The serine that carries the phosphopantetheine arm of bacterial acyl carrier protein marked one edge of the site on this target, beside several aspartates and a hydrophobic helical face. The binder was a helical minibinder of 89 residues.

Target sequence: MSDQIETMINEVFIESFEIEENELVPEANIFEDLGLDSLDVVDLVVALQKKFKVEIRTDERIKEIRTLKDLSHFIKELQSDGVGGKASESISESAG

Starting binder sequence: PNYPNLSEEEAEELARFLYNLAKKYRERIKKSKDEEKKRKFERRYRKFRAIMEGEIGEEEKREKLRVFKFFAAATIEELLEIIEKELNQ

This is the structural model for those sequences.
């Protein structure tokens, strides 16, 4: 698995929101445990999009993210599927 | 109902509305005894002010508004909850 993605996410929380590294456990709730509100999440999403070169804003799943584990999983899926990337563009499906 | 298809212009109009609403209640919230609520409200006010009063660049403003569209309902509910609790307390 990619500890690199979790490390990069933690850096954003530490640098942009001054959260201590020991608070950044996988089960930490971004809102209740880390104290972010929805406007803080907007800033977080903008920072993550720049850091990972992905587009998050168009995915409804972002509204359901609650913990750092959820966030890490979501980012890994976005990078694995090539969403927002230019590594290989393939039109895989057409809706019938 | 949600706001699923806000245009960028509509998102900006909504952000401006929320800024003016926060500005209206700012002095009352400052008198609250709940220090954590005051800090959270002030952070929201400053973020709206930065967007609406040109404290950030236009490119950063556009990026934030594009993301804000997806969280606008949550932002509205959070701000209104703070204001309602203050008015009812």
């Amino acid at each position: 698995m990619s500890d690199q993605i979790e490390t990069m996410i933690n850096e954003v929380f530490i640098e942009s929101f001054e959260i201590e590294e020991n608070e950044l456990v996988p089960e930490a709730n971004i809102f209740e445990d880390l104290g972010l509100d929805s406007l803080d999440v907007v800033d977080l999403v903008v920072a993550l999009q720049k850091k990972f070169k992905v587009e998050i804003r168009t995915d409804e799943r972002i509204k359901e993210i609650r913990t750092l584990k959820d966030l890490s999983h979501f980012i890994k899926e976005l990078q694995s599927d090539g969403v927002g990337g230019k590594a290989s563009e393939s039109i895989s499906e057409s809706a019938g | 109902p949600n706001y699923p298809n806000l245009s960028e212009e509509e998102a900006e109009e909504l952000a401006r509305f929320l800024y003016n609403l926060a500005k209206k209640y700012r002095e009352r919230i400052k008198k609250s005894k709940d220090e954590e609520k005051k800090r959270k409200f002030e952070r929201r006010y400053r973020k709206f002010r930065a967007i609406m009063e040109g404290e950030i660049g236009e490119e950063e403003k556009r990026e934030k508004l594009r993301v804000f569209k997806f969280f606008a309902a949550a932002t509205i509910e959070e701000l209104l909850e703070i204001i309602e609790k203050e008015l009812n307390q």

All structures were computed rather than measured, and each effect described here rested on an assessment of the predicted interface. Each mutant was made from, and compared with, the baseline, meaning the best design up to that point. Substitutions always refer to the binder.

## Mutant 1: R43Y and F71P

R43, on binder helix 2, formed a salt bridge with target D40, while F71, on helix 3, lay against target V41, V42, V45 and I62. The R43Y/F71P variant was predicted to lose a great deal of affinity. No reliable bound arrangement emerged. Proline probably both disrupted the helix and vacated a hydrophobic patch, although its effect was not separated from that of R43Y.

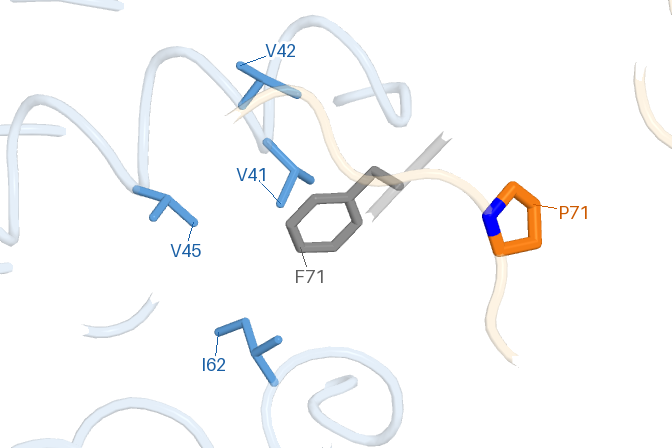
F71P overlaid on the earlier design's pose, with the old side chain gray, the new one orange, and target V41, V42, V45 and I62 blue. Dashes in these pictures mark polar contacts in a single prediction; some don't hold up in repeat predictions, and the text doesn't count them.

## Mutant 2: E78N

E78, on helix 3, sat near the like charge of target D37 and hydrogen-bonded to both the backbone and side chain of target S38. E78N made the binder bind far worse in the prediction, and the complex could not be modelled with confidence. The shorter, neutral asparagine presumably could not reproduce the carboxylate's hold on the serine.

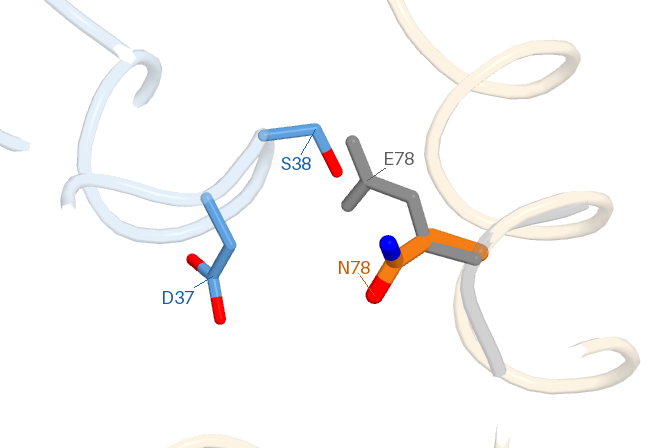
E78N overlaid on the earlier design's pose, beside target D37 and S38.

## Mutant 3: K40R and V67L

Binder K40, on helix 2, grazed target D37, and V67, on helix 3, nestled among target V42, V45 and V46. The complex bearing K40R and V67L was predicted to be looser than the baseline. R40 made no lasting contact, L67 lost target V46, and binder F71 lost target I62. The larger leucine may have fitted the valine cluster less well.

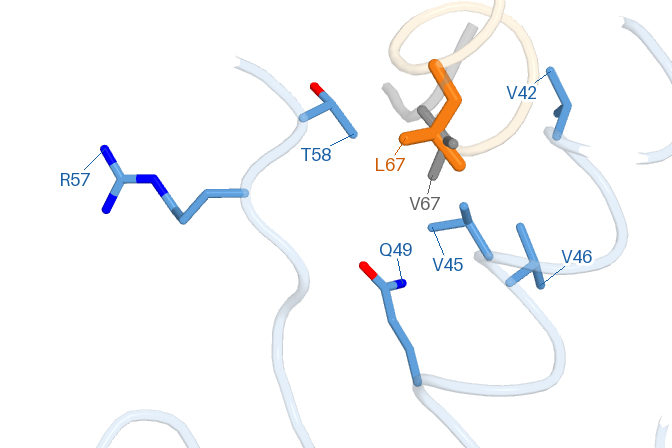
V67L with target V42, V45, V46, Q49, R57 and T58.

## Mutant 4: E63Q and T75D

On helix 3, E63 lightly touched target V46, while T75 hydrogen-bonded to target S38 and rested on L39. Together, E63Q and T75D severely hindered predicted binding, leaving no dependable placement of the binder. An aspartate beside a leucine and an already acidic surface was a plausible cause, but it was not tested alone.

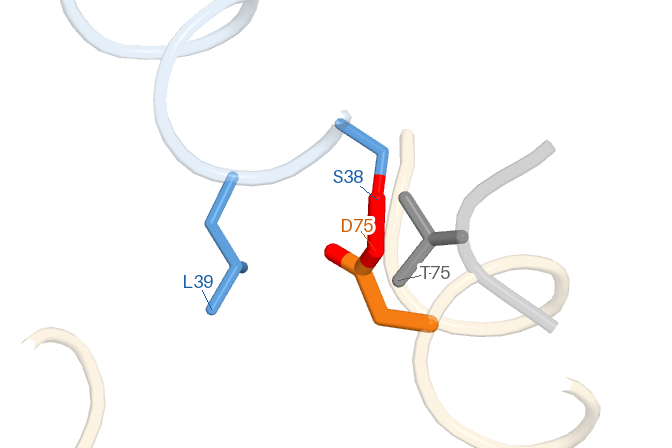
T75D with target S38 and L39.

## Mutant 5: K64R and R66Y

K64, on helix 3, lay against target D43 and formed a salt bridge with it, whereas nearby R66 had no consistent partner. With K64R and R66Y, the modelled association was disfavored relative to the baseline. R64 kept the salt bridge and touched target V42, and Y66 reached target R57. These contacts did not explain the decline.

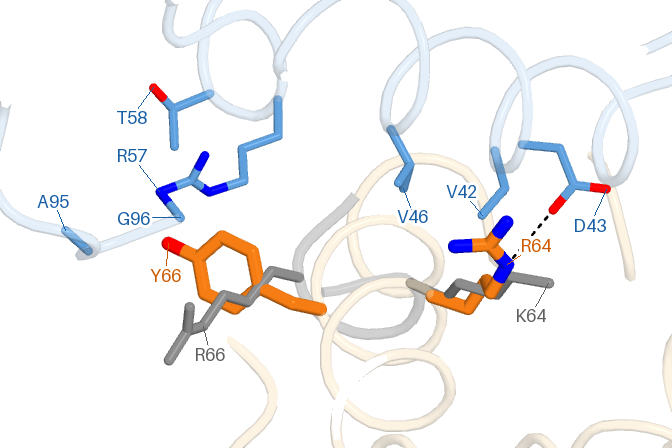
K64R and R66Y with target residues including V42, D43, V46 and R57.

## Mutant 6: R44V and F48Y

On helix 2, R44 formed a salt bridge with target D37, and F48 leaned on target L39. The R44V/F48Y variant was expected to lose affinity. V44 only brushed target D37 and L39, while Y48 kept the leucine contact. Binder V67 gained target R57, but T75 lost its hydrogen bonds to target S38. The loss of polar links at this end of the site may have outweighed the added packing.

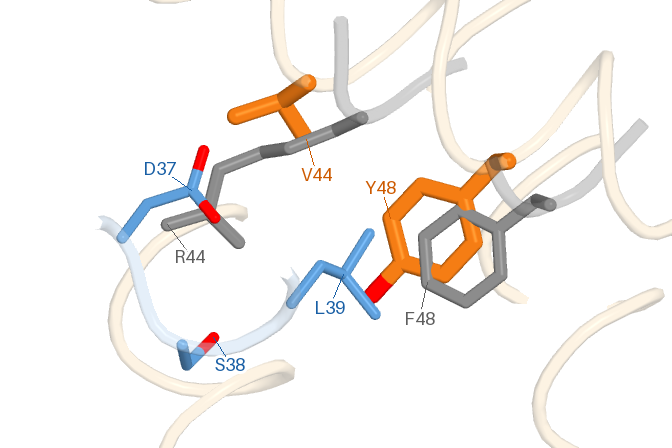
R44V and F48Y with target D37, S38 and L39.

## Mutant 7: R43H and T75I

The baseline was still the starting design, with R43 paired to target D40 and T75 contacting target S38 and L39. R43H and T75I made the binder bind better in the prediction, and both were carried forward. H43 hydrogen-bonded to and rested against target D40, and I75 covered target S38 and L39. Binder V67 gained target R57, while F68 lost target L39. Close packing apparently compensated for the lost salt bridge and threonine hydrogen bonds, though neither substitution could be credited alone.

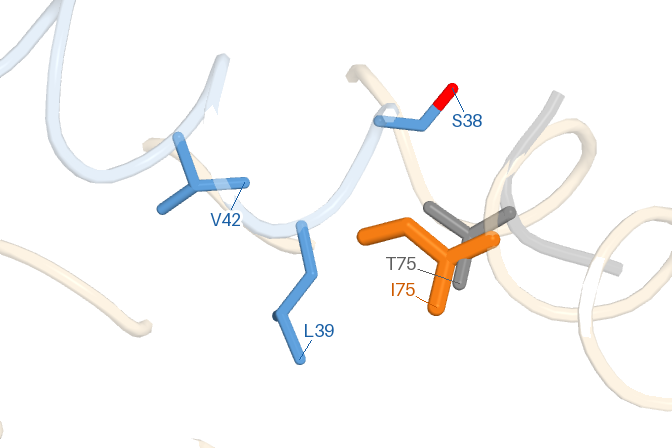
T75I with target S38, L39 and V42.

## Mutant 8: R44L and K47M

R44 paired with target D37, and K47, one turn along helix 2, lay on target L39 and bridged to D40 and D43. The complex bearing R44L and K47M was predicted to be far looser than the baseline, and its geometry was uncertain. Removing both positive charges probably left the target's aspartate cluster poorly compensated.

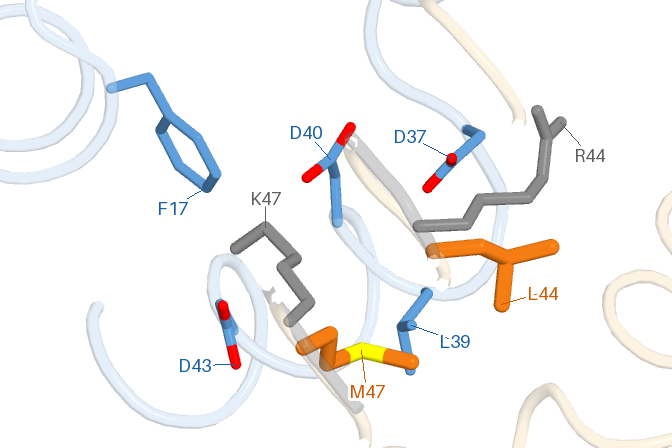
K47M and R44L overlaid on the earlier design's pose, with target F17, D37, L39, D40 and D43.

## Mutant 9: R44I and F70Y

R44 formed its salt bridge with target D37, while F70, on helix 3, touched target R57 and made a backbone hydrogen bond to target K63. R44I with F70Y hindered computed binding. I44 settled on target L39, Y70 kept the earlier contacts and added target T58, and binder E78 no longer lay against target S38. The new packing seemingly could not replace the arginine's charge pairing.

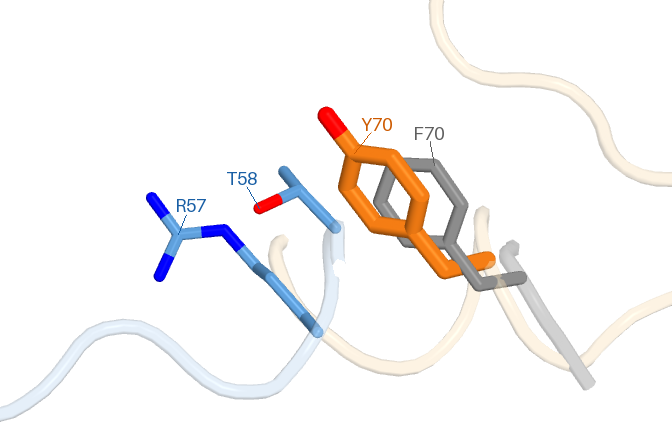
F70Y with target R57 and T58.

## Mutant 10: R44G and F48D

Binder R44 and F48 engaged target D37 and L39, respectively. With R44G and F48D, the predicted association was strongly disfavored. Neither new residue held a contact, and the binder shifted, bringing its Y19, A22 and R26 onto target L39 and taking H43 away from target D40. Glycine may have loosened helix 2, while aspartate replaced a hydrophobic contact with a charge ill suited to this acidic surface.

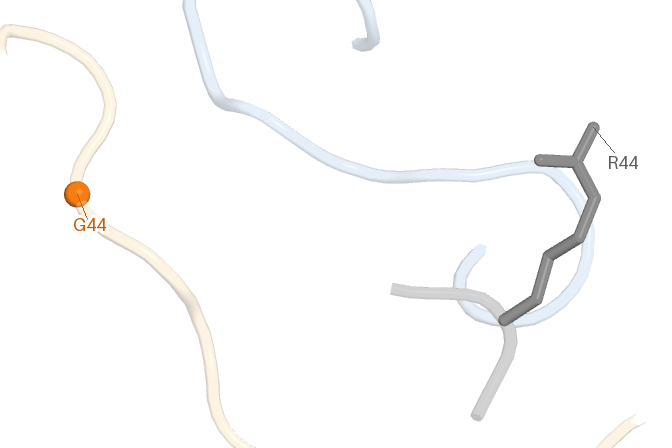
R44G with the old binder overlaid on the new pose, and no target residue near enough to be drawn.

## Mutant 11: Y3E and E78K

Y3, in the binder's N-terminal loop, skimmed target E60, and E78 held target S38. The Y3E/E78K variant was predicted to lose much of its affinity, and no trustworthy complex was obtained. Although lysine might have complemented target D37, it could not accept hydrogen bonds from the serine, which probably mattered more. The contribution of Y3E remained unresolved.

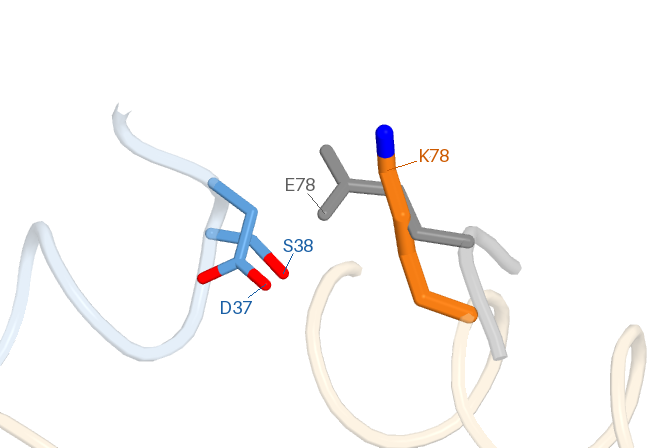
E78K with target D37 and S38.

## Mutant 12: A74N

A74, on helix 3, made only glancing contact with target S38. With A74N, the binder was predicted to bind about as well as before, and the baseline was retained. N74 was equally peripheral, suggesting room for a modest side chain but no useful partner for this one.

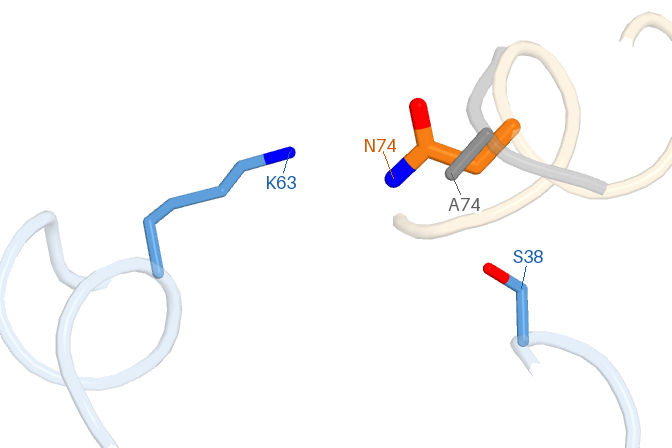
A74N with target S38 and K63.

## Mutant 13: E63I and E78Y

Binder E63 just reached target V46, while E78 hydrogen-bonded to target S38. The complex bearing E63I and E78Y was expected to be much looser than the baseline. The binder could not be placed reliably. A bulky ring was probably a poor substitute for the carboxylate, although E63I may also have contributed.

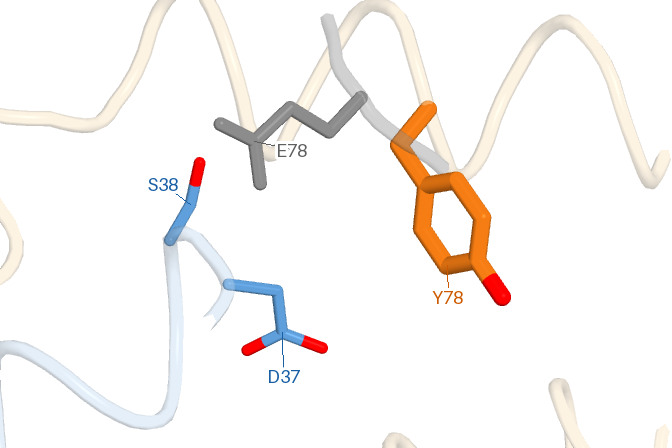
E78Y with target D37 and S38.

## Mutant 14: P4E

P4, in the N-terminal loop, had no persistent contact with the target. P4E helped predicted binding and joined the baseline. E4 formed a salt bridge with target K63, which apparently outweighed its proximity to the like charge of target E60. Removing proline may also have let the loop adjust.

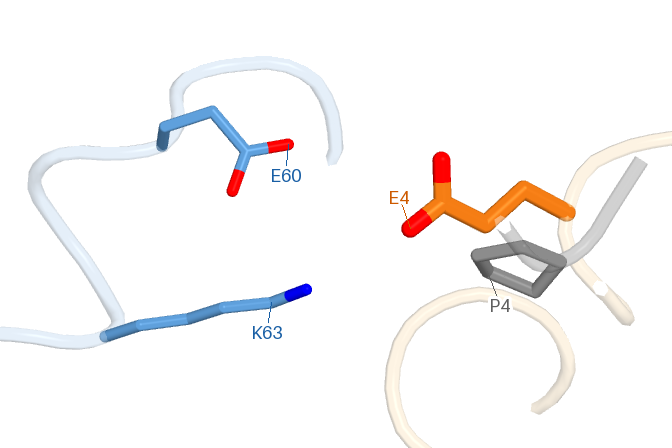
P4E with target E60 and K63.

## Mutant 15: E78L

In the updated baseline, E78 still hydrogen-bonded to target S38 next to D37. With E78L, the computed association was heavily disfavored. L78 rested on target D37 without those bonds. Some contacts formed elsewhere, but binder V67 lost target V46 and R57, and F70 also lost R57. This single substitution suggested that holding the serine was worth more than relieving the nearby charge repulsion.

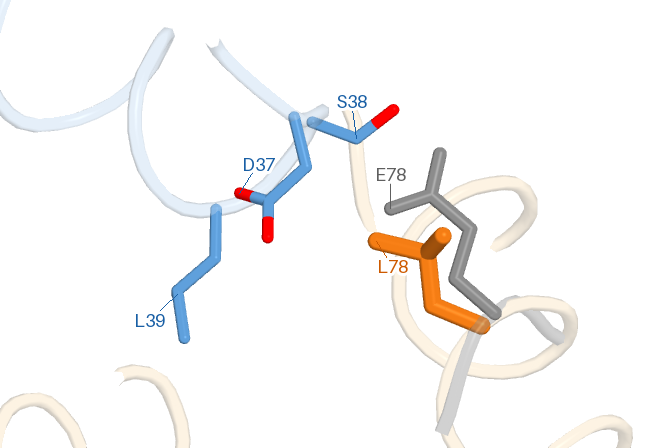
E78L with target D37, S38 and L39.

## Mutant 16: A74Y and E78L

A74 and E78 both faced target S38, the first marginally and the second through hydrogen bonds. The A74Y/E78L variant was predicted to suffer a large loss of affinity. Y74 reached target V41 and K63, and L78 touched S38, but the binder moved, separating E4 from target K63 and H43 from target D40. The added aromatic packing evidently did not make up for the missing glutamate.

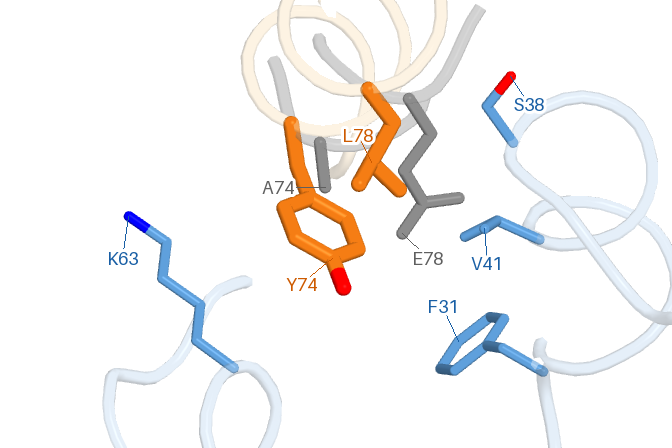
E78L and A74Y with the old binder overlaid on the new pose, near target F31, S38, V41 and K63.

## Mutant 17: F68Y and E78G

F68, on helix 3, lay against target V42, and E78 engaged target S38. F68Y and E78G made the binder bind worse in the model. Y68 contacted target L39, G78 had no stable partner, and binder F70 exchanged target R57 for D59 and K63. Losing the serine hydrogen bonds was again a likely cost, though the contacts did not show why the decline was milder than with other replacements of E78.

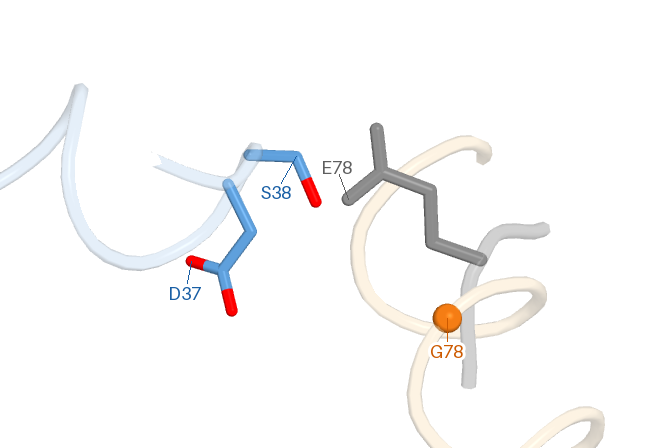
E78G with target D37 and S38.

## Mutant 18: A22L and F70L

A22, on helix 1, made no regular target contact, and F70 rested on target R57. The complex bearing A22L and F70L was predicted to be tighter than the baseline, and both substitutions were kept. L22 stayed off the interface and L70 retained target R57, while binder R44 gained target L39 and E63 gained target R57. Better packing within the binder or an easier fit beside the target's arginine could have been responsible, but the two were not distinguished.

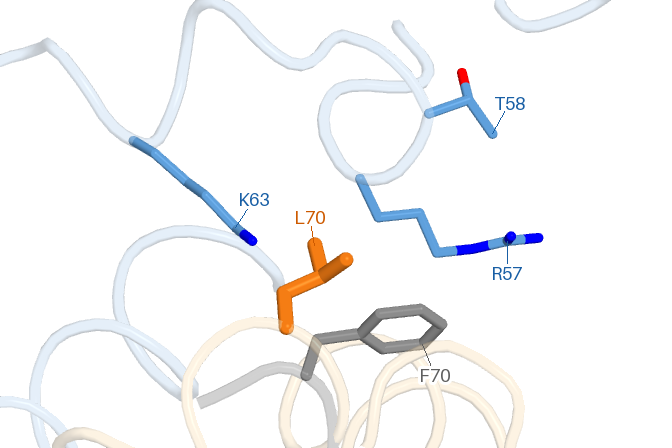
F70L with target R57, T58 and K63.

## Mutant 19: F48H and A74I

F48 sat against target L39, and A74 lay at the fringe of target S38. F48H with A74I hindered predicted binding, and neither was retained. H48 still touched target L39, I74 pressed on target S38, and binder R44 gained a hydrogen bond to that serine. The contacts offered no clear explanation, although the more polar histidine may have suited the leucine less well.

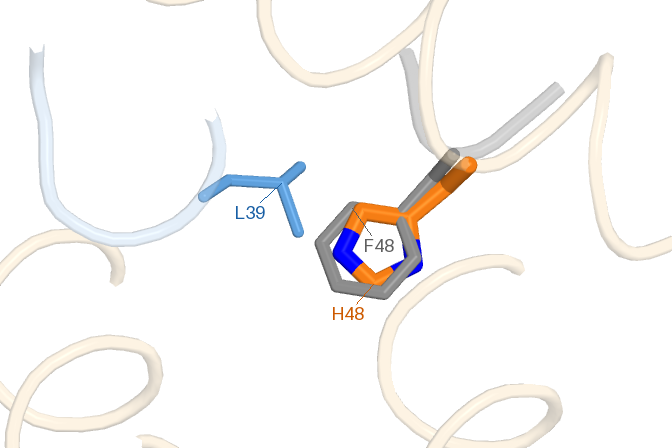
F48H with target L39.

## The resulting design and the target's preferences

The best design combined P4E, A22L, R43H, F70L and I75 from the T75I substitution, and was predicted to bind far better than the starting binder, with a confidently modelled interface.

Final binder sequence: PNYENLSEEEAEELARFLYNLLKKYRERIKKSKDEEKKRKFEHRYRKFRAIMEGEIGEEEKREKLRVFKLFAAAIIEELLEIIEKELNQ

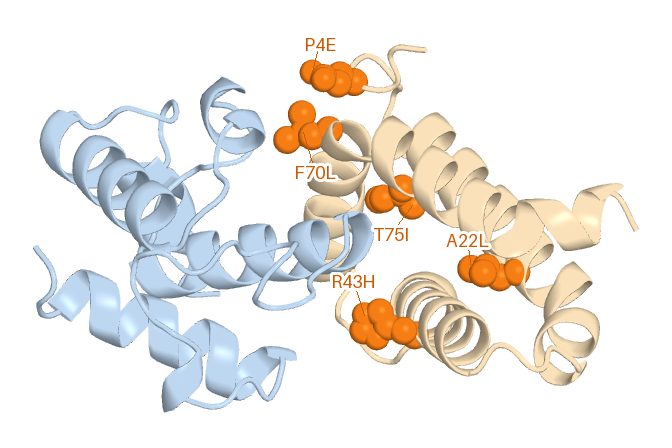
The whole final complex, with the target pale blue, the binder pale orange, and side chains that differ from the start as orange spheres.

The predictions favored a glutamate at binder position 78 to accept hydrogen bonds from target S38, despite the neighboring D37. Every mutant lacking it fared worse, including two single substitutions. They also favored positive side chains facing the target's aspartates, with binder R44 at D37, K47 at D40 and D43, and K64 at D43, although this evidence came from paired substitutions. A glutamate at binder position 4, within reach of target K63, was beneficial on its own.

The favored hydrophobic face placed binder V67, F68 and F71 over the target's valines and I62, with binder F48 and I75 on target L39. Histidine at binder position 43 was favored together with isoleucine at 75, as was leucine at 70 together with leucine at 22. The predictions argued against designs that put proline in the contact region of helix 3, stripped the positive charge from positions 44 and 47, enlarged V67, made position 48 more polar, or set an aspartate against target L39. Additional contacts alone were an unreliable guide, since several mutants gained them and were still predicted to bind less well.